# Side-chain replacements in a nanobody designed against a BolA family protein

The target was a BolA family transcriptional regulator from Pseudomonadota, and the binder was a nanobody.

Target sequence: MESNKIEQIIKDGITNCSVKVVDDGFGHYEAEVISDIFKDIGTLDRHKMVFATLGSLVGNEIHALSLKTYTEDEHSN

Starting nanobody: EVQLVESGGGLVQAGGSLRLSCVASGITVEDDVMAWYRQPPGNERDWVATIFREYINYADSVKGRFTVSRDNAKNTLYLQMNSLEPEDTATYYCWDVDSDIWGQGTLVTVSS

Predicted starting complex, target first:
Amino acid sequence: MESNKIEQIIKDGITNCSVKVVDDGFGHYEAEVISDIFKDIGTLDRHKMVFATLGSLVGNEIHALSLKTYTEDEHSN
Amino acid sequence: EVQLVESGGGLVQAGGSLRLSCVASGITVEDDVMAWYRQPPGNERDWVATIFREYINYADSVKGRFTVSRDNAKNTLYLQMNSLEPEDTATYYCWDVDSDIWGQGTLVTVSS
């Protein structure tokens, strides 16, 4: 349930994206975000853009979140 | 020291417009990921928009009504709010994601 909420928040905040969020069993979350809005944007800035959609959830409800960000081309080979 | 100061809030009738400002010091707004959030009375903060350089994303609830812009010479971020609805009533905050600093907020009240 919580992972689906995180997915929806990111989907609402990143244009035309695919999002998958998994919990690894110890309160650590991994989110995979695929969107062509990331074209020509470096990984650090991509991650900040995703964090901006989550706001204060990071640090309060989400204790650890790792991100994998891709354009469509980067993800599909 | 990073500081963000929002202004421009007030009371406006439904259908009206307001422009909010976020004046920054200690950072360069052009170089950072910046966001607008709002907190309706009695509710959690909701994401409104994110800007990084020329890349801007909006929450679905505000698309087409709100516009983010930036004045680099004044180191200021703006939120232009048009076609305001009572549901837009909230305290509006700017957030510098890079430094994790929030402004104090500016209250917008939209009356019917």

Structures and binding changes alike came from a computer model's assessment of predicted interfaces, not from measurement. Residues are numbered sequentially along each chain, without an antibody numbering scheme.

The starting nanobody lay against a target helix and its neighbouring loops. Val33 of CDR1 and Val97 and Asp98 of CDR3 surrounded target Lys48, with Asp98 forming a salt bridge. Thr50, Trp95 and Val97 covered target Ala52, while framework Tyr37 hydrogen-bonded to the target backbone at Ala52, Thr53 and Gly55. CDR2 reached target Gly13, Thr15, Ile41 and Asp45. Framework Trp47 rested on target Asp12, Gly13 and Thr53, and Asp60 sat near the like charge of target Asp12.

Each trial modified the best design so far, called the parent sequence. Replacements always refer to the nanobody.

## Trial 1: Tyr55Glu

Tyr55 in CDR2, which rested against target Ile41, became glutamate. The predicted effect was positive, and Glu55 entered the parent sequence. It lay against target Ile37 and Met49, so its slimmer chain may have fitted this nonpolar patch better than the ring. The gain came despite Asp98 now sitting near the like charge of target Asp45.

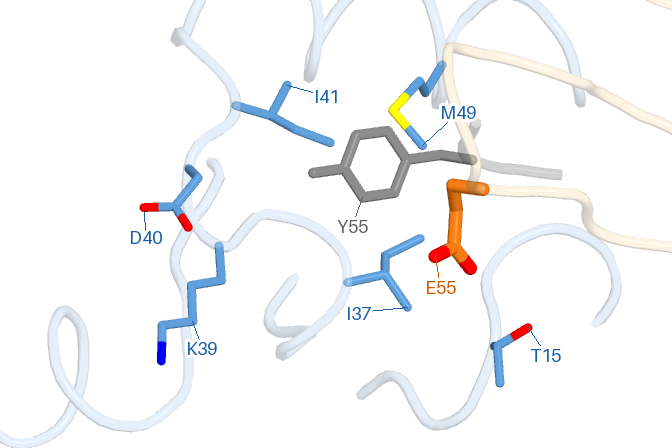
Tyr55Glu near target Ile37, Ile41 and Met49, with the old side chain gray, the new one orange and target residues blue. Each close-up shows one of several predicted models, with close polar atoms joined by dashes; a bond that most other predictions lack is treated as absent in the text.

## Trial 2: Glu55Leu

Leucine replaced Glu55, whose neighbours were target Ile37 and Met49. The modelled interaction was essentially unchanged, so glutamate stayed. Leu55 only grazed target Ile37, Ile41 and Met49, suggesting that nonpolar character offered little without a close fit.

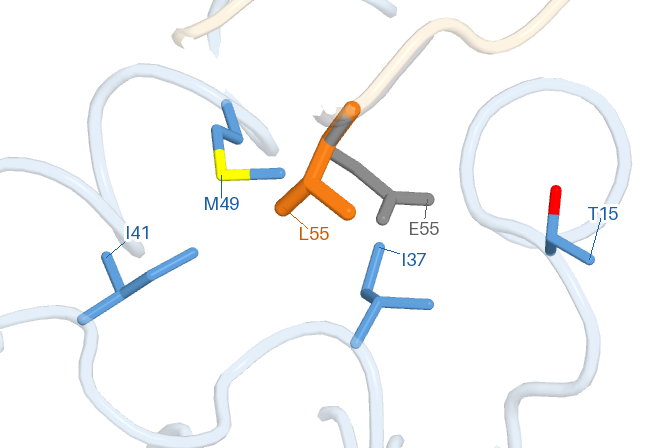
Glu55Leu beside target Ile37, Ile41 and Met49.

## Trial 3: Phe52Asp and Tyr58Asn

Both replacements fell in CDR2, where Phe52 covered target Ile41, Asp45 and Met49, and Tyr58 brushed target Asp12. The variant underperformed badly in silico, and no reliable binding arrangement emerged. A carboxylate beside target Asp45 was a plausible cause, though the two changes were not separated.

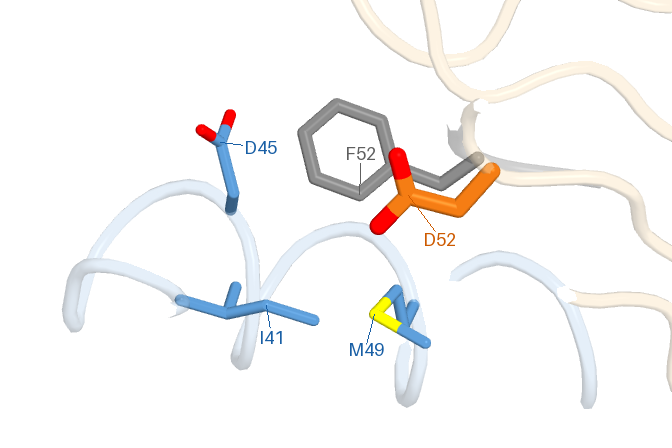
Phe52Asp overlaid on the parent's pose, with target Ile41, Asp45 and Met49.

## Trial 4: Asn57Gln

Asn57 in CDR2, hydrogen-bonded to target Thr15, was lengthened to glutamine. The modelled interaction got stronger, and Gln57 was carried forward. It kept a hydrogen bond to Thr15 and added one to that residue's backbone. The extra methylene probably gave the amide the reach to engage this target loop more fully.

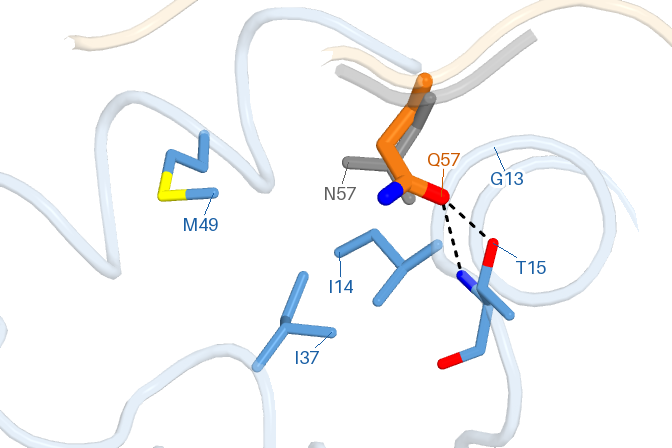
Asn57Gln beside target Gly13, Ile14 and Thr15.

## Trial 5: Trp95Ile

Trp95 in CDR3 spanned target Phe51, Ala52 and Gly55, and was exchanged for isoleucine. The predicted effect was strongly negative, with no dependable placement of the nanobody. Alanine and glycine leave a shallow surface that a broad indole can cover, which a compact branched chain probably could not do.

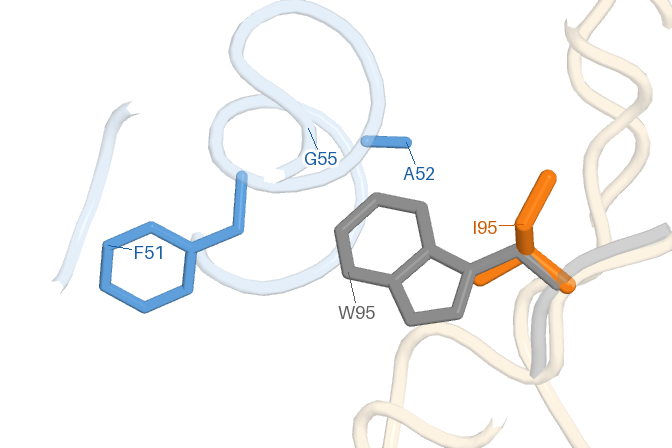
Trp95Ile overlaid on the parent's pose, with target Phe51, Ala52 and Gly55.

## Trial 6: Val33Ile and Glu55Gln

Val33 sat against target Lys48 and Met49, and Glu55 against target Ile37 and Met49. With isoleucine and glutamine in their places, the modelled interaction got much weaker. Ile33 additionally reached target Asp45, but Gln55 made only glancing contacts. Trp95 lost target Phe51, and Val97 lost target Lys48. The larger residue at 33 may have displaced CDR3, although either replacement could have contributed.

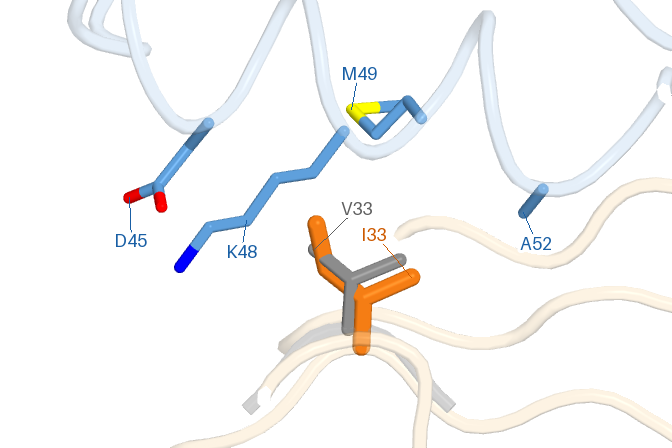
Val33Ile among target Asp45, Lys48, Met49 and Ala52.

## Trial 7: Thr50Ala

Thr50 in CDR2, resting on target Ala52, was trimmed to alanine. This variant fell far short of the parent sequence in silico. Ala50 hardly reached its partner, Glu55 lost target Met49, and Asp60 came near the like charge of target Asp12. Threonine probably filled a space that a lone methyl group left open.

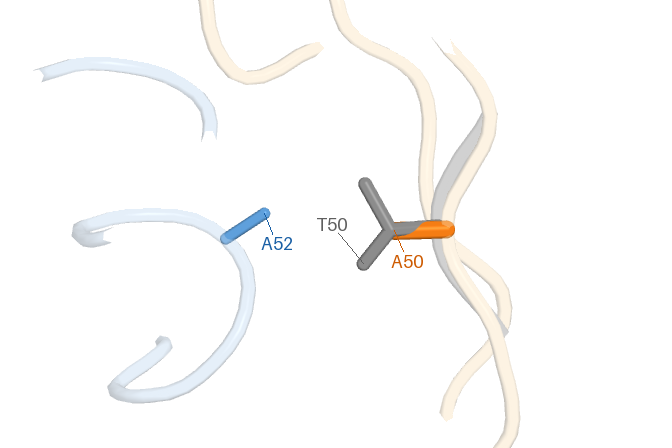
Thr50Ala opposite target Ala52.

## Trial 8: Val33Trp and Glu55Leu

Tryptophan replaced Val33, next to target Lys48 and Met49, while leucine replaced Glu55, next to target Ile37 and Met49. The predicted effect was sharply negative, and the complex could not be modelled with confidence. Since Glu55Leu alone had been neutral, crowding by the bulky Trp33 was the likelier cause.

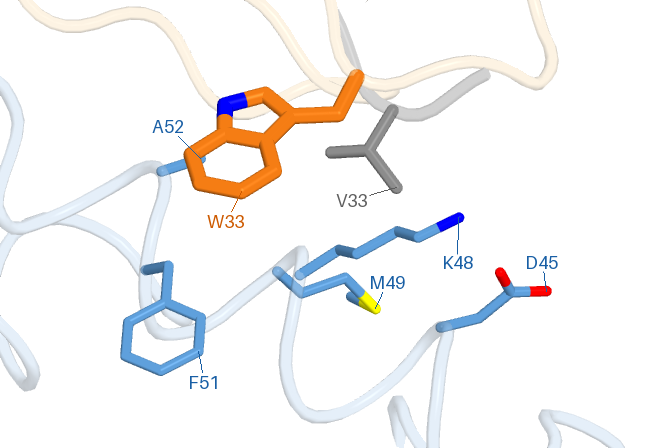
Val33Trp with target Asp45, Lys48, Met49 and Ala52.

## Trial 9: Gln57Tyr and Val97Asp

Gln57, hydrogen-bonded to target Thr15, became tyrosine, and Val97, touching target Lys48 and Ala52, became aspartate. The pair underperformed by a wide margin in silico, leaving the binding geometry uncertain. Losing the amide or placing a charge against the target alanine could each have been costly, and any attraction to target Lys48 apparently did not compensate.

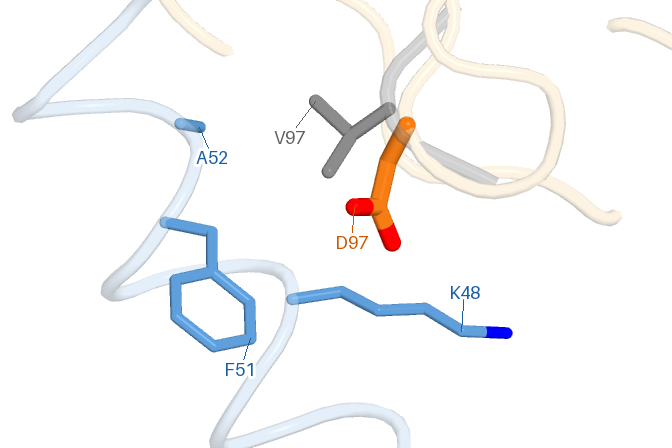
Val97Asp overlaid on the parent's pose, with target Lys48, Phe51 and Ala52.

## Trial 10: Val33Tyr

Tyrosine took the place of Val33 against target Lys48 and Met49. The modelled interaction weakened greatly, and no trustworthy pose was found. The ring was probably too large for a position so close to the target helix.

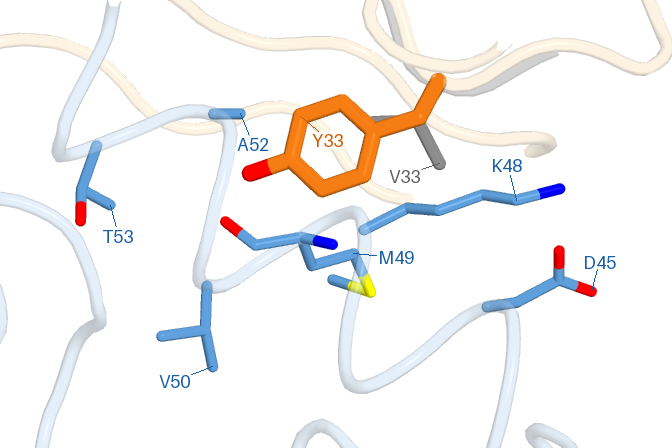
Val33Tyr overlaid on the parent's pose, with target Asp45, Lys48, Met49 and Ala52.

## Trial 11: Val97Ala

Val97 in CDR3, which touched target Lys48 and Ala52, was shortened to alanine. The result was a large negative predicted effect. Ala97 kept only the lysine contact. Thr50 also lost target Ala52, and both Tyr37 and Trp95 lost their contacts with target Gly55, except that Tyr37 still rested on it without the hydrogen bond. Although Val33 and Trp47 found new partners, removing two methyl groups seemed to have unsettled the central packing.

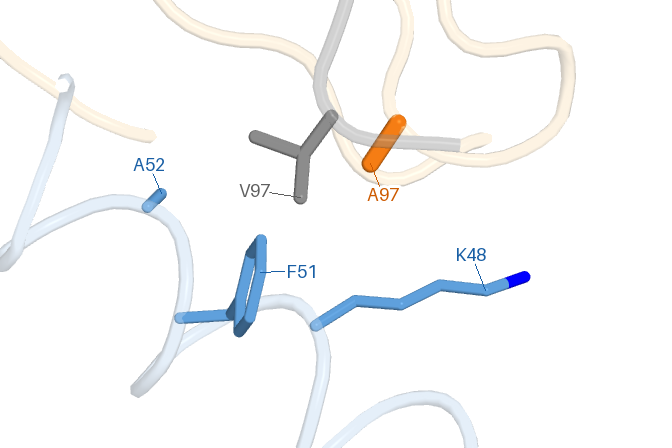
Val97Ala beside target Lys48, Phe51 and Ala52.

## Trial 12: Phe52Ile and Trp95Tyr

Isoleucine replaced Phe52, over target Ile41, Asp45 and Met49, and tyrosine replaced Trp95, over target Phe51, Ala52 and Gly55. In silico, the variant underperformed severely and had no convincing placement. Shrinking both side chains may have left too little covered surface, but their separate shares were unknown.

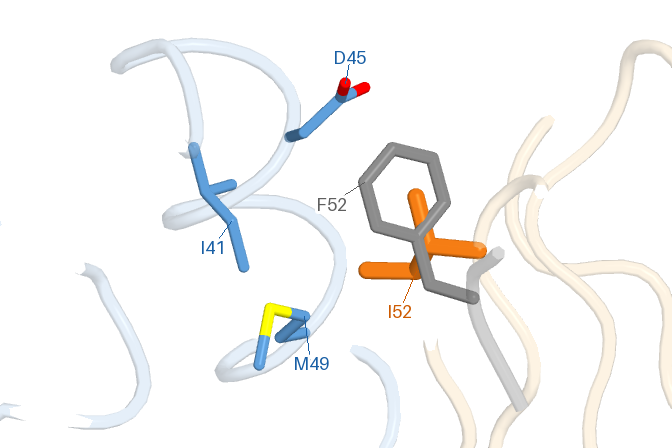
Phe52Ile with target Ile41, Asp45 and Met49.

## Trial 13: Phe52Leu

Phe52, contacting target Ile41, Asp45 and Met49, became leucine. The predicted effect was neutral, and the parent sequence kept phenylalanine. Leu52 held all three contacts, while Gln57 gained target Ile37 and Glu55 lost target Met49. The position apparently needed suitably shaped nonpolar bulk more than aromaticity.

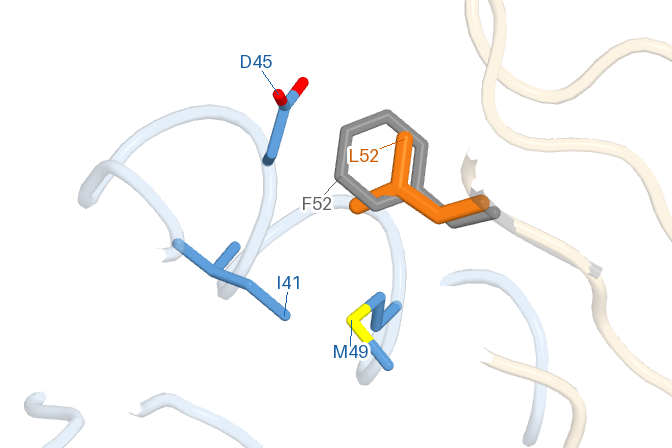
Phe52Leu against target Ile41, Asp45 and Met49.

## Trial 14: Thr50Ser and Trp95Phe

Thr50, on target Ala52, became serine, and Trp95, on target Phe51, Ala52 and Gly55, became phenylalanine. The modelled interaction got weaker. The nanobody adopted a different pose, in which Ser50 still touched target Ala52 but Phe95 had no consistent partner. The smaller ring may have anchored CDR3 poorly, though serine could also have contributed to the shift.

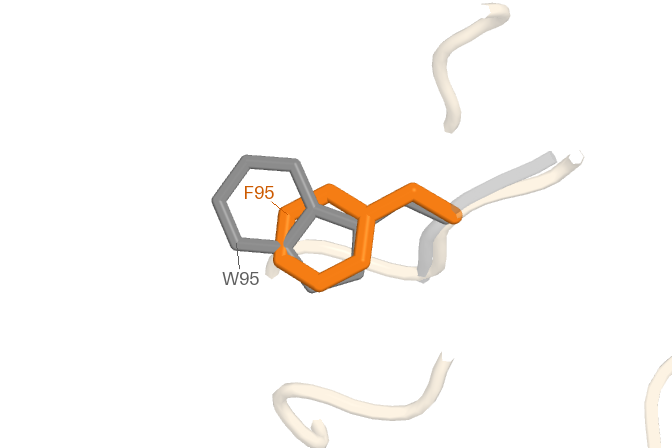
Trp95Phe with the earlier binder overlaid on the variant's pose, and no target residue near enough to draw.

## Trial 15: Val33Leu

Leucine was substituted for Val33, the neighbour of target Lys48 and Met49. It underperformed heavily in silico, yielding no credible complex. Even one extra carbon, with the branch moved outward, seemed more than this site could accommodate.

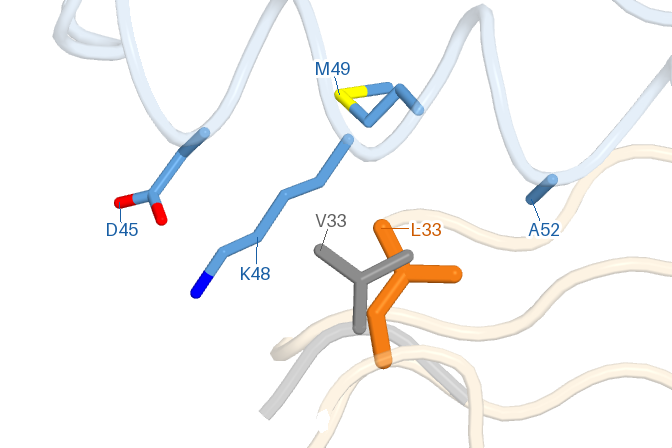
Val33Leu with target Asp45, Lys48, Met49 and Ala52.

## Trial 16: Arg53Tyr

Arg53 in CDR2, in marginal contact with target Asp40 and Asp45, became tyrosine. The predicted effect was very negative, and the nanobody's position became uncertain. Such light contacts did not readily explain the size of the loss. A positive charge near two target carboxylates may have mattered even without close packing.

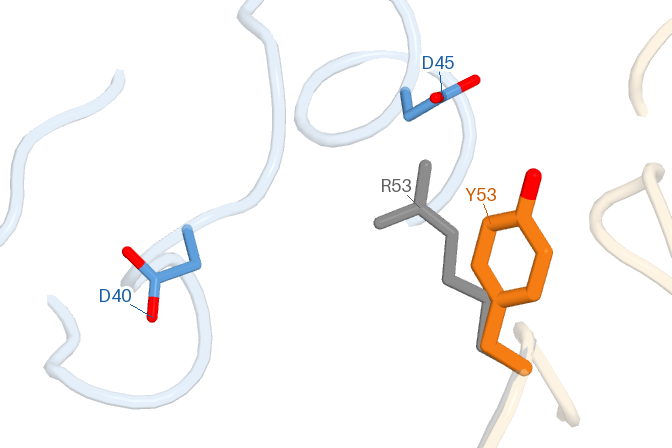
Arg53Tyr overlaid on the parent's pose, with target Asp40 and Asp45.

## Trial 17: Glu54Ser and Glu55Ile

In CDR2, serine replaced Glu54, which had no persistent target contact, and isoleucine replaced Glu55, which lay on target Ile37 and Met49. The variant outperformed the parent sequence in silico, and both replacements were kept.

Ser54 remained free of steady contacts, whereas Ile55 nestled against target Ile37, Ile41 and Met49. Gln57 gained a hydrogen bond to the backbone of target Gly13 and contacts with target Ile14 and Ile37. Isoleucine may have matched the patch better than leucine had, and shedding negative charge may have helped near the target's aspartates. Neither replacement could be credited alone.

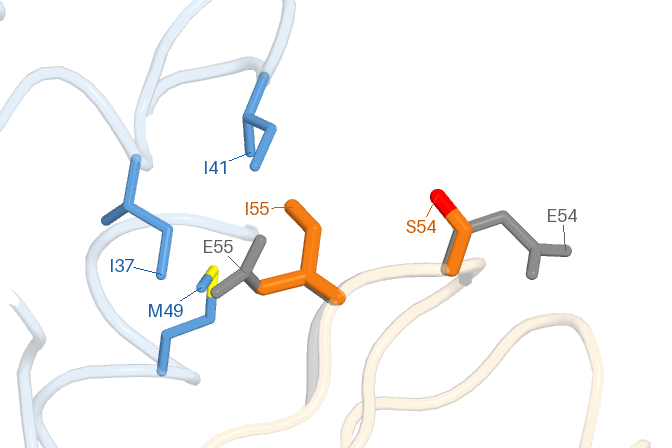
Glu54Ser and Glu55Ile, with target Ile37, Ile41 and Met49.

## Trial 18: Phe52Leu and Gln57Glu

Phe52, on target Ile41, Asp45 and Met49, became leucine. Gln57, hydrogen-bonded to target Gly13 and Thr15 and touching target Ile14 and Ile37, became glutamate. Together they made the modelled interaction weaker.

Leu52 kept its contacts, but Glu57 lost target Gly13 and Ile14, and Arg53 lost a hydrogen bond to the backbone of target Asp40. Unlike an amide, a carboxylate cannot donate a hydrogen bond to a backbone carbonyl. This made Glu57 the likelier cause, although leucine's earlier neutral result came from a different parent sequence.

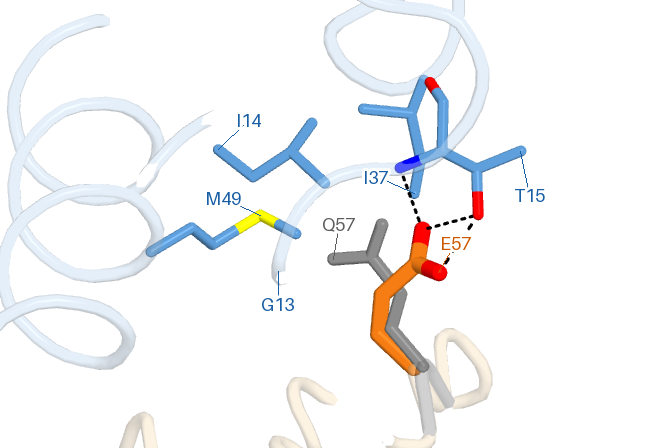
Gln57Glu near target Gly13, Ile14, Thr15 and Ile37.

## Trial 19: Val33Phe

Val33, still against target Lys48 and Met49, was changed to phenylalanine. The predicted effect was markedly negative, with no well-defined pose. As with the other enlargements here, lack of room was the probable reason.

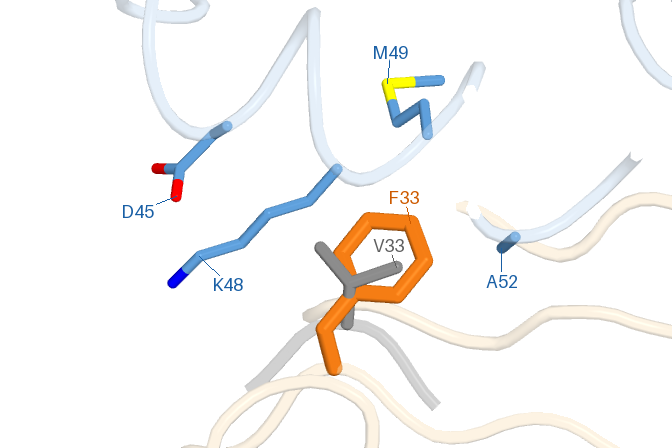
Val33Phe with target Asp45, Lys48, Met49 and Ala52.

## What this target wants from a binder

The best design came from trial 17 and differed from the start by Glu54Ser, Tyr55Ile and Asn57Gln. It far outperformed the starting nanobody in silico, and its interface was predicted with confidence.

Final nanobody: EVQLVESGGGLVQAGGSLRLSCVASGITVEDDVMAWYRQPPGNERDWVATIFRSIIQYADSVKGRFTVSRDNAKNTLYLQMNSLEPEDTATYYCWDVDSDIWGQGTLVTVSS

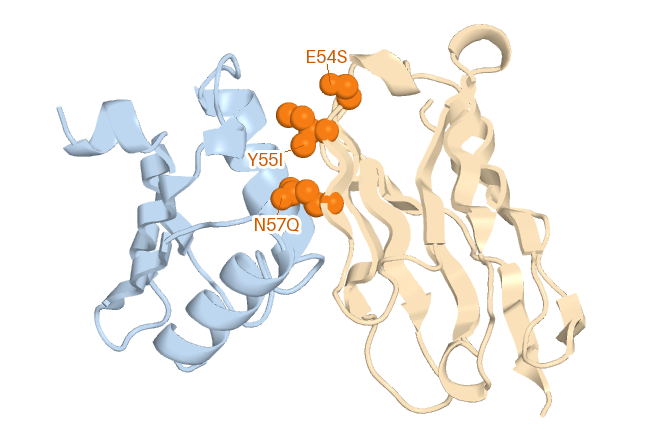
The final complex, with the target pale blue, the nanobody pale orange and side chains that differ from the start as orange spheres.

Along the target helix, the predictions favored closely sized side chains: valine at 33 against target Lys48 and Met49, Thr50 and Val97 around target Ala52, and the broad Trp95 over target Phe51, Ala52 and Gly55. Tyr37's backbone hydrogen bonds and Asp98's salt bridge to target Lys48 persisted, though neither position was varied.

In CDR2, they favored phenylalanine or leucine at 52 and isoleucine at 55, paired with Ser54, over the target's nonpolar Ile37, Ile41 and Met49 patch. Arginine suited position 53, where it finally formed a salt bridge with target Asp45 and a hydrogen bond to the backbone of target Asp40. At 57, they preferred glutamine's long, neutral amide for the target backbone from Gly13 to Thr15.

The predictions argued against enlarging position 33, shrinking 50, 95 or 97, or exchanging Arg53 for tyrosine. Acidic residues at 52, 57 and 97 also appeared unfavorable, though each was tried only alongside another replacement.